# Editing a nanobody against a SMODS and SLOG-associating 2TM effector domain-containing protein

The target, a SMODS and SLOG-associating 2TM effector domain-containing protein from Gammaproteobacteria (possibly one domain of it): MDAELLQLIAAQGEAIQALLASAQHQNELRLWRFGLLSLLSTTFGAVLAYSIGSLTRRKAARAASAKAFLKMLAKFEAQCLEYWSKEYEKGVSLAEEAKIKAGHKQIRQYAQHGKLGLSHEEKEALFRLVSELFDEATGGDFESSKRKPSRLRMQRVANISAKMAPILIARSFH

The starting nanobody, numbered sequentially along the chain: QVQLQESGGGLVQPGGSLRLSCAASGTNISRNYMGWYRQAPGKERELVASIFGRGSIKYAESVEGRFTISRDNVKNTLYLQMNSLKPEDTAMYYCRDVDSLSWGQGTQVTVSS

Structure prediction before any mutation:
């Protein structure tokens, strides 16, 4: 049997073994890389989904708070307009005056503690308008038996109230 | 509960000056919408000057440049410096805390020769 042929067969055997070992090692690396990439991709997706969900919930909460404030404001304005559309009436005026004072407290507390998402400057502008609204609504012959209907005071109340919506709308929907 | 006490009114000649003070208790004026108002005989009470927040100030056109509203948060006192007084400034002057819906009892200012 030729010695050269035996050496060639042995060299081929060693090369085949090295190729098989290399292929097995590459396959294990592929499995680990796939597992690691899948884990990283899943973790990134979960973090991104949580972050988007959190931002969406904050935006929705601000919009709901703005809507609630504007609803309270519209109710207060309607009460003030009805009060100033009529002259003094004992008993009736006392009940209406109590509602206006209660609405003042509710609106201030909501503007102060509500989750409106306003900047410092926007919050100060809102508080100024709320205070101006109350100054107008409870000025003049408020709580007086001499009270007469006042179209001018009704117009001023409505005008001040109308200035608040742009502050809340521009912030809560951006 | 909230009490507002005005002082510093009196009789003064045209062109004179007065300083009104409003000592407040039961409220912290540094946070509130505070104002000075006046009522002449036979007229409605009108806003003279208001202050809110960190110094947002408004004046009636008839007093702008002559009157200065200020406050001392340590003394919890509101001030109105009235310069170049005119006979038409004659009125009862009131301090108001709008946020508590409270009025002072008033101080008379009379500008007459």
């Amino acid at each position: 049997m030729d010695a050269e042929l035996l050496q060639l067969i042995a060299a081929q055997g060693e090369a085949i073994q090295a190729l098989l070992a290399s292929a097995q090692h590459q396959n294990e690396l592929r499995l680990w890389r796939f597992g690691l990439l899948s884990l990283l991709s899943t973790t990134f997706g979960a973090v991104l989904a949580y972050s988007i969900g959190s931002l969406t919930r904050r935006k929705a909460a601000r919009a709901a708070s703005a809507k609630a404030f504007l609803k309270m404001l519209a109710k207060f304005e309607a009460q003030c307009l009805e009060y100033w559309s009529k002259e003094y009436e004992k008993g009736v005026s006392l009940a209406e005056e109590a509602k206006i004072k209660a609405g003042h407290k509710q609106i201030r507390q909501y503007a102060q503690h509500g989750k409106l998402g306003l900047s410092h400057e926007e919050k100060e502008a809102l508080f100024r308008l709320v205070s101006e609204l109350f100054d107008e609504a409870t000025g003049g012959d408020f709580e007086s038996s001499k009270r007469k209907p006042s179209r001018l005071r009704m117009q001023r109340v409505a005008n001040i109230s109308a200035k608040m919506a742009p502050i809340l709308i521009a912030r809560s929907f951006h | 509960q909230v009490q507002l006490q005005e002082s510093g009114g009196g009789l003064v000649q045209p062109g004179g000056s007065l300083r009104l003070s409003c000592a407040a208790s039961g409220t912290n004026i540094s946070r509130n919408y505070m104002g000075w108002y006046r009522q002449a005989p036979g007229k409605e009470r009108e806003l003279v000057a208001s202050i809110f927040g960190r110094g947002s100030i408004k004046y009636a056109e008839s007093v702008e440049g002559r009157f200065t509203i200020s406050r001392d948060n340590v003394k919890n006192t509101l001030y109105l410096q009235m310069n170049s007084l005119k006979p038409e400034d004659t009125a009862m002057y009131y301090c108001r805390d709008v946020d508590s819906l409270s009025w002072g009892q008033g101080t008379q200012v009379t500008v007459s020769s």

All structures and effects on binding here are a prediction model's presumably reasonable guesses, not measurements.

## Y33->T

Is Y33->T predicted to make this binder stickier to the target? No, far less sticky, so the starting design remains the parent sequence.

Y33, in the binder's CDR1, rests against the target's R128, S131 and E132. Threonine reaches only S131, to which it hydrogen-bonds. Elsewhere, binder L101 gains target H104, but binder F52 loses target E124 and F127, and binder V98 loses target F134. The new hydrogen bond probably cannot repay the lost packing.

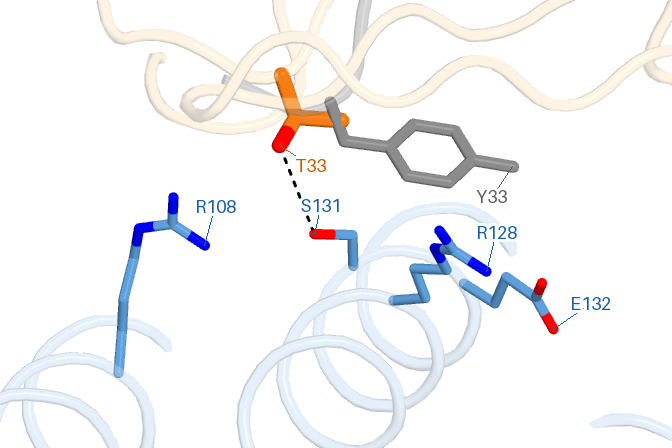
Y33->T, with the old side chain gray, the new one orange, and target R108, R128, S131 and E132 blue. Here and below, any dashes link polar atoms that lie close in one sampled model; the description keeps to bonds found in a majority of the models.

## N32->D + G53->K + K58->Y + R96->K

After N32->D + G53->K + K58->Y + R96->K, is the binder expected to attach better? No, much less well, and it cannot be placed reliably.

In the parent sequence, N32 and G53 have little contact with the target. K58 in CDR2 forms a salt bridge with target E132, which tyrosine cannot do. R96 in CDR3 pairs with target D135 and hydrogen-bonds to target T138, and lysine keeps its charge without its forked tip. Either loss could matter, but the edits cannot be separated.

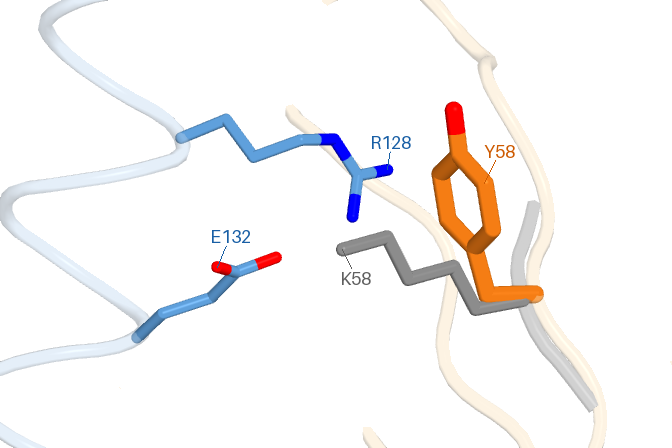
K58->Y beside target R128 and E132, with the mutant laid onto the earlier pose.

## V98->H

Does V98->H weaken or strengthen predicted binding? It weakens it greatly, leaving the binder's position uncertain.

V98, in the binder's CDR3, sits against target F134 and D135. Histidine is larger and more polar, and may not fit a spot that suits a compact, nonpolar side chain.

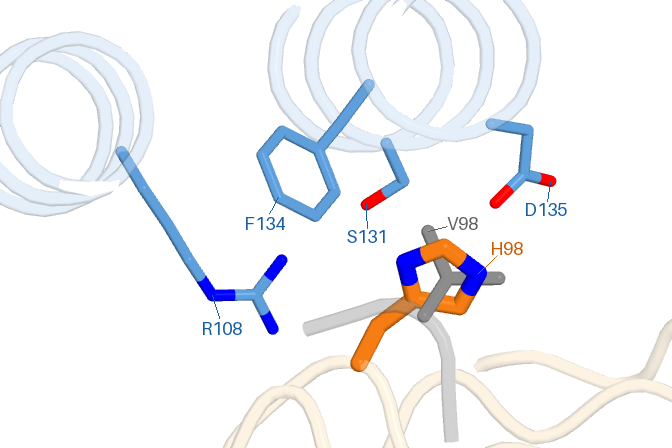
V98->H near target S131, F134 and D135.

## F52->I + R54->K + D99->F + L101->F

Does F52->I + R54->K + D99->F + L101->F make the modelled binder stickier? No, less sticky than the parent sequence.

In CDR2, I52 keeps phenylalanine's contacts with target F127 and R128 but loses E124, while K54 loses arginine's hydrogen bonds to target H120 and E124. In CDR3, F99 lies against target H104, R108, F127 and S131 but gives up the salt bridge to R108. F101 stays on target K101 and trades T138 for F134. The added aromatic packing may be worth less than the lost polar bonds.

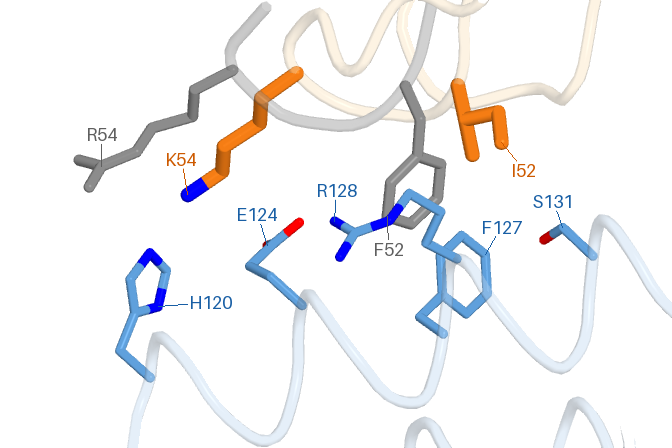
F52->I + R54->K near target H120, E124, F127 and R128.

## Y33->D + F52->N + S56->L + D99->G

Should the binder attach better after Y33->D + F52->N + S56->L + D99->G? No, the prediction is far poorer, with no dependable docking.

The mutant removes the binder's aromatic rings at 33 and 52, which flank target R128, and the acid at 99 that pairs with target R108. It also enlarges binder S56, which has a backbone hydrogen bond with R128. The new D33 might repel target E132, though no single edit can be blamed.

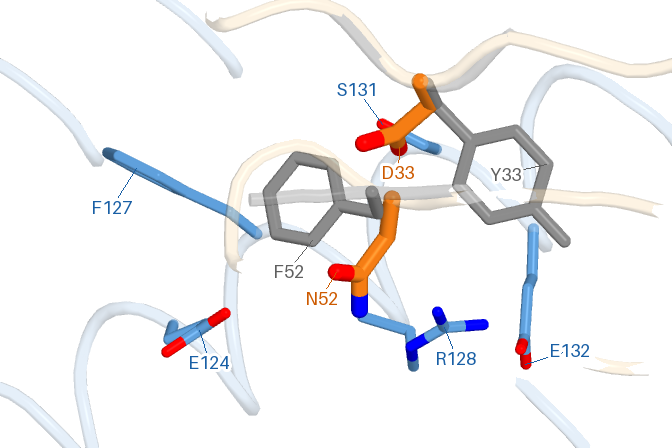
Y33->D + F52->N laid onto the earlier pose, near target E124, F127, R128, S131 and E132.

## R96->N

Is R96->N expected to weaken or strengthen binding? It weakens it sharply, and no trustworthy complex emerges.

Binder R96 forms a salt bridge with target D135 and hydrogen-bonds to both the backbone and side chain of target T138. Asparagine is short and neutral. Since this edit stands alone, it suggests that arginine's reach and charged tip anchor CDR3.

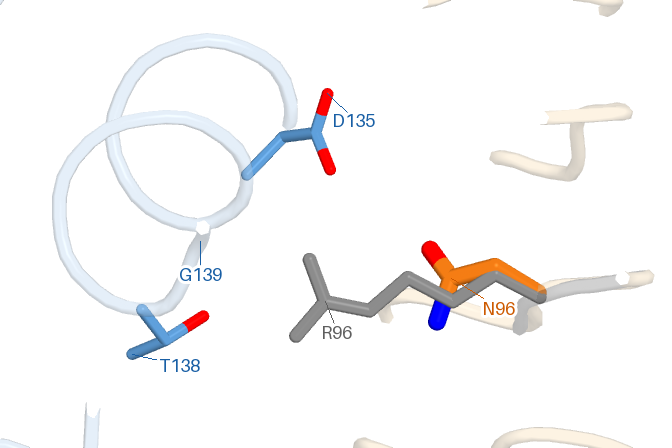
R96->N laid onto the earlier pose, beside target D135, T138 and G139.

## D99->E

Does D99->E make the binder stickier in the prediction? Yes, stickier, and this mutant becomes the parent sequence.

Both acids at this CDR3 position form a salt bridge with target R108. Glutamate is one carbon longer, which may let the charges meet more comfortably, but the contacts alone do not explain the gain.

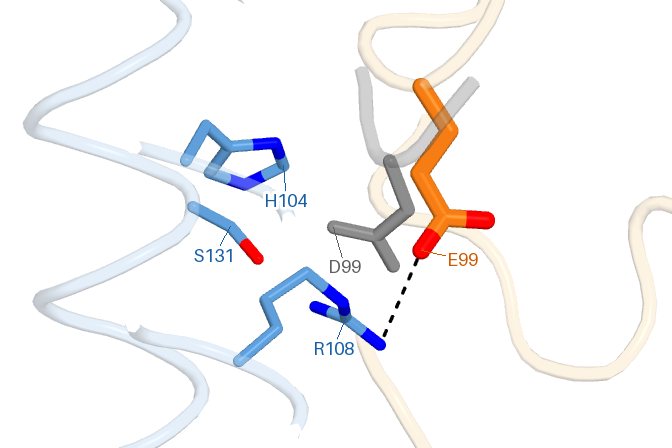
D99->E near target H104, R108 and S131.

## Y33->L + G55->P + L101->M

After Y33->L + G55->P + L101->M, is the binder predicted to attach better? Yes, it attaches better, and all three edits join the parent sequence.

Binder L33 keeps tyrosine's packing on target S131 and E132 while letting go of R128 and D135, so a ring is not essential here. Flexible M101 retains leucine's contacts with target K101, F134 and T138 and extends to F142. Binder position 55 makes no lasting contact either way, though proline may stiffen CDR2. A salt bridge from binder E44 to target R153 disappears. Wider nonpolar packing at 101 is a plausible benefit, but the credit cannot be divided.

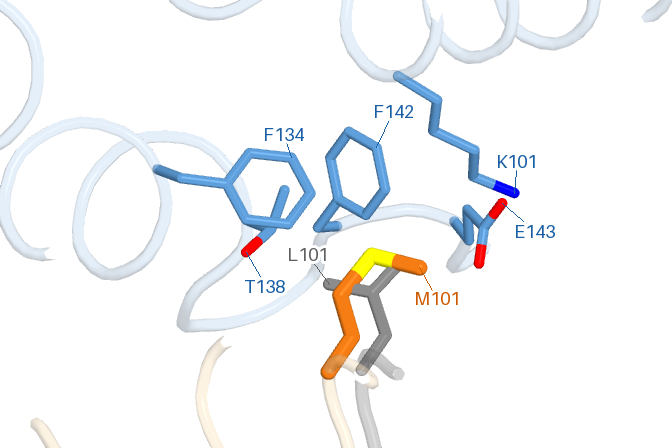
L101->M among target K101, F134, T138 and F142.

## I51->M + V98->Q + E99->D

Does I51->M + V98->Q + E99->D weaken or strengthen computed binding? It weakens it heavily, and the binder finds no convincing placement.

Binder I51 only grazes target R128. Glutamine at 98, like histidine earlier, puts a larger polar group where valine meets target D135. Aspartate reverses the favorable edit at 99, where the parent sequence's glutamate now shows a hydrogen bond to target H104 besides its bridge to R108. Both CDR3 edits are reasonable suspects.

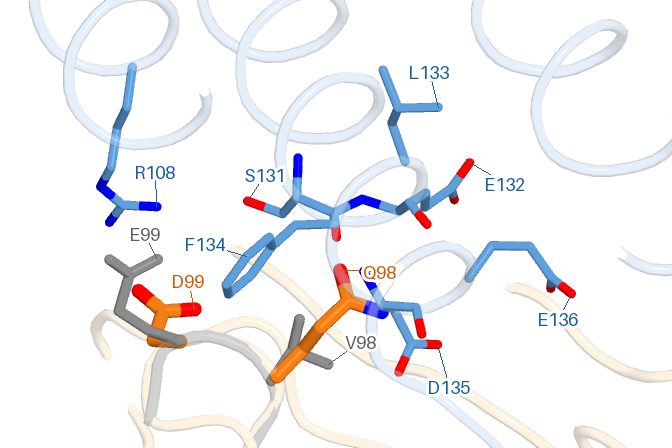
V98->Q + E99->D laid onto the earlier pose, near target R108, S131, F134 and D135.

## S30->E + L33->Y + R54->K + E99->N

Is S30->E + L33->Y + R54->K + E99->N likely to make the binder stickier? No, it is predicted to be less sticky.

Binder position 30 stays clear of the target, and Y33 covers target S131 and E132 as leucine does. Binder K54 loses the hydrogen bond to target H120. Neutral N99 keeps only a backbone hydrogen bond with target R108. Binder S50 and S56 also lose their hydrogen bonds to target R128. These polar losses probably outweigh the return of the bridge between binder E44 and target R153.

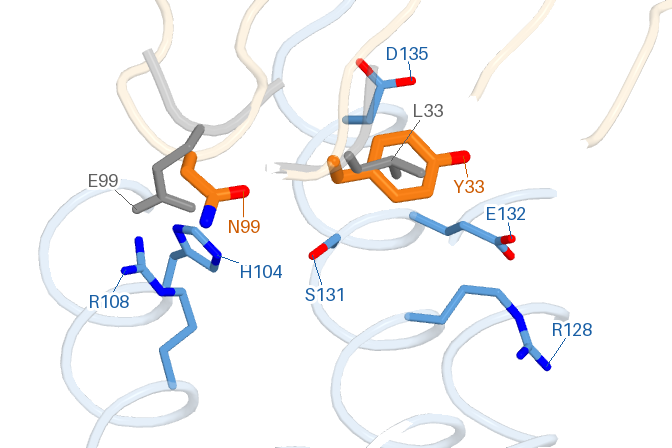
L33->Y + E99->N near target H104, R108, S131 and E132.

## L33->M + S50->A + F52->A + R96->H

Does the modelled binder attach better after L33->M + S50->A + F52->A + R96->H? No, far less well, with its orientation unresolved.

Methionine is a mild change from binder L33, beside target S131 and E132. The alanines remove the binder's S50 hydroxyl, which bonds to target R128, and its F52 ring, which covers target E124, F127 and R128. Shorter, mostly neutral H96 is unlikely to reproduce arginine's hold on target D135 and T138. Any of these could contribute.

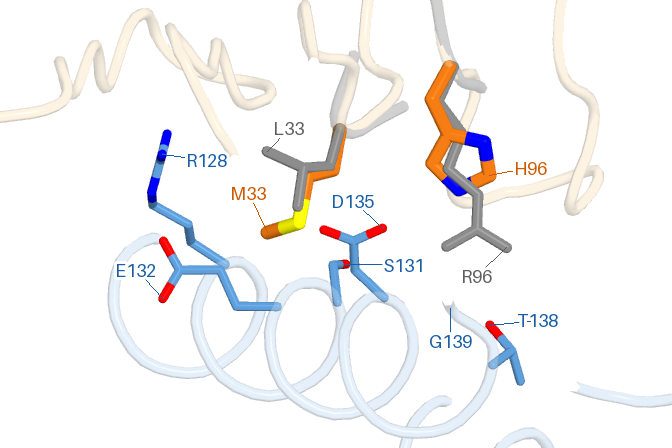
L33->M + R96->H laid onto the earlier pose, near target S131, E132, D135 and T138.

## F52->P

Does F52->P weaken or strengthen binding in the model? It weakens it severely, and the predicted arrangement is unreliable.

Binder F52 lies across target E124, F127 and R128. Proline offers less nonpolar surface and restricts the backbone, so it may both empty this patch and distort CDR2.

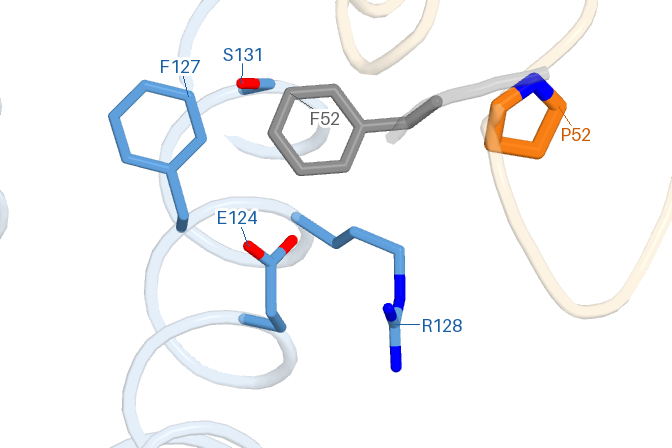
F52->P beside target E124, F127 and R128.

## R31->Y + L33->T + S56->W

Is R31->Y + L33->T + S56->W expected to make the binder stickier? No, much less sticky, with no clear docking position.

Binder R31 only brushes target R108. Threonine at 33 has already fared badly alone. Binder S56 nestles against target R128 and hydrogen-bonds to it, so tryptophan removes a useful hydroxyl and may crowd the site, although its effect is not isolated.

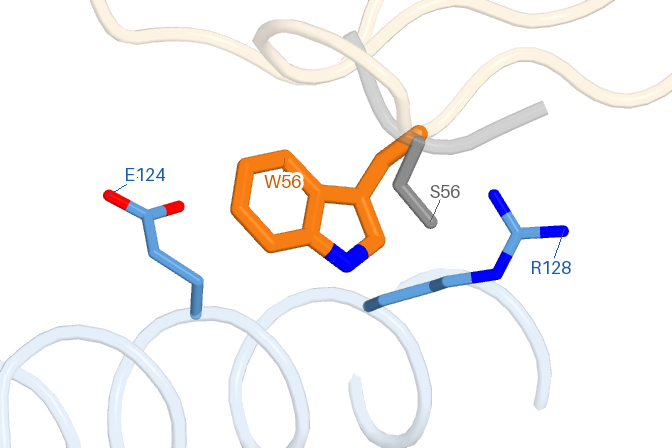
S56->W near target E124 and R128.

## S50->T + I51->F + R54->Y + S56->T

After S50->T + I51->F + R54->Y + S56->T, should the binder attach better? No, predicted attachment is far worse and the geometry doubtful.

All four edits fall in the binder's CDR2. The threonines keep the hydroxyls that bond to target R128 but add methyl groups, and F51 adds bulk between them. Y54 replaces the arginine that bonds to target H120. Crowding around R128 is one possible explanation.

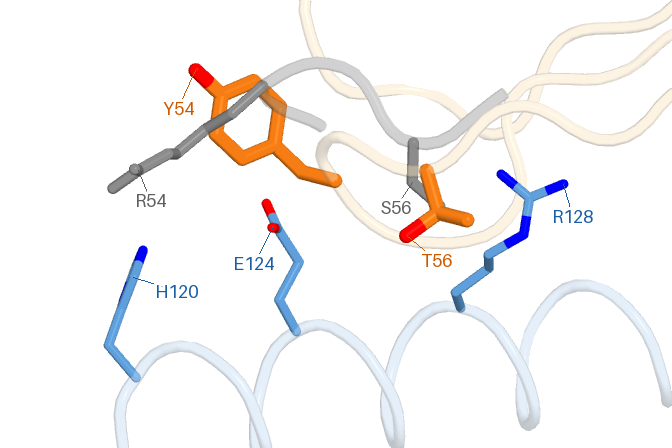
S56->T + R54->Y laid onto the earlier pose, near target H120, E124 and R128.

## N28->P + F52->I + R54->S + I57->T

Does N28->P + F52->I + R54->S + I57->T weaken or strengthen predicted binding? It strengthens it, and all four edits are kept.

Binder I52 again packs against target F127 and R128, while S54 trades arginine's bond to target H120 for a hydrogen bond to E124. Binder position 28 remains off the interface, and 57 still only skims target R128. Binder N32 gains a hydrogen bond to target R108, while S56 loses some packing on R128. F52->I also appeared in a weaker mutant, so its value may depend on its partners.

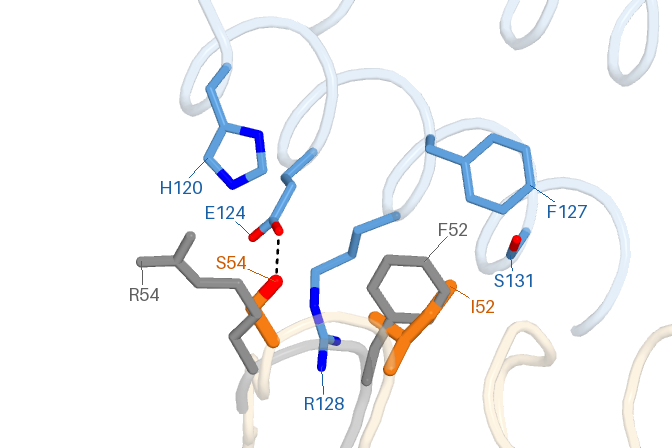
F52->I + R54->S near target H120, E124, F127 and R128.

## What this target wants from a binder

The best design carries N28->P + Y33->L + F52->I + R54->S + G55->P + I57->T + D99->E + L101->M. It is predicted to bind far better than the start, with a confidently modelled interface.

Its sequence: QVQLQESGGGLVQPGGSLRLSCAASGTPISRNLMGWYRQAPGKERELVASIIGSPSTKYAESVEGRFTISRDNVKNTLYLQMNSLKPEDTAMYYCRDVESMSWGQGTQVTVSS

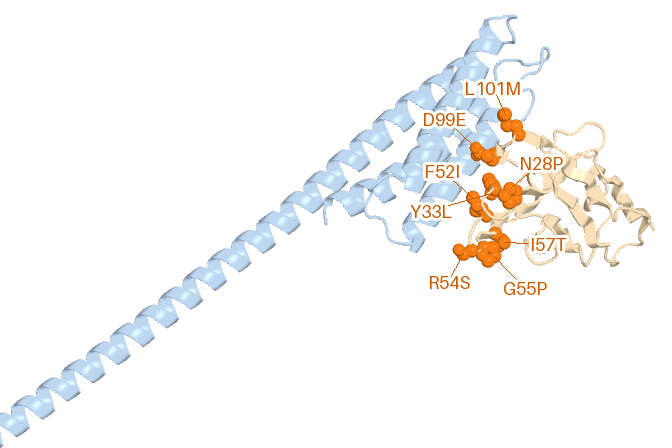
The final complex, with the target pale blue, the binder pale orange, and side chains that differ from the start as orange spheres.

The predictions favor complementary charges along the target's helices: binder R96 for target D135 and T138, and binder E99 for target R108 and H104. Binder K58 also pairs with target E132, though it was never changed alone.

They favor nonpolar packing around those charges: binder L33 on target S131 and E132, I52 on target F127 and R128, compact V98 on target F134 and D135, and M101 reaching target F142. Polar groups complete the interface, with binder S50 and S56 bonding to target R128, S54 to target E124, N32 to target R108, and framework Y37 to target D135.

The clearest things to avoid in the binder, each tested alone, are threonine at 33, proline at 52, asparagine at 96 and histidine at 98. Combined edits argue more tentatively against removing the charge at 99, placing lysine at 54, or enlarging the serines beside target R128.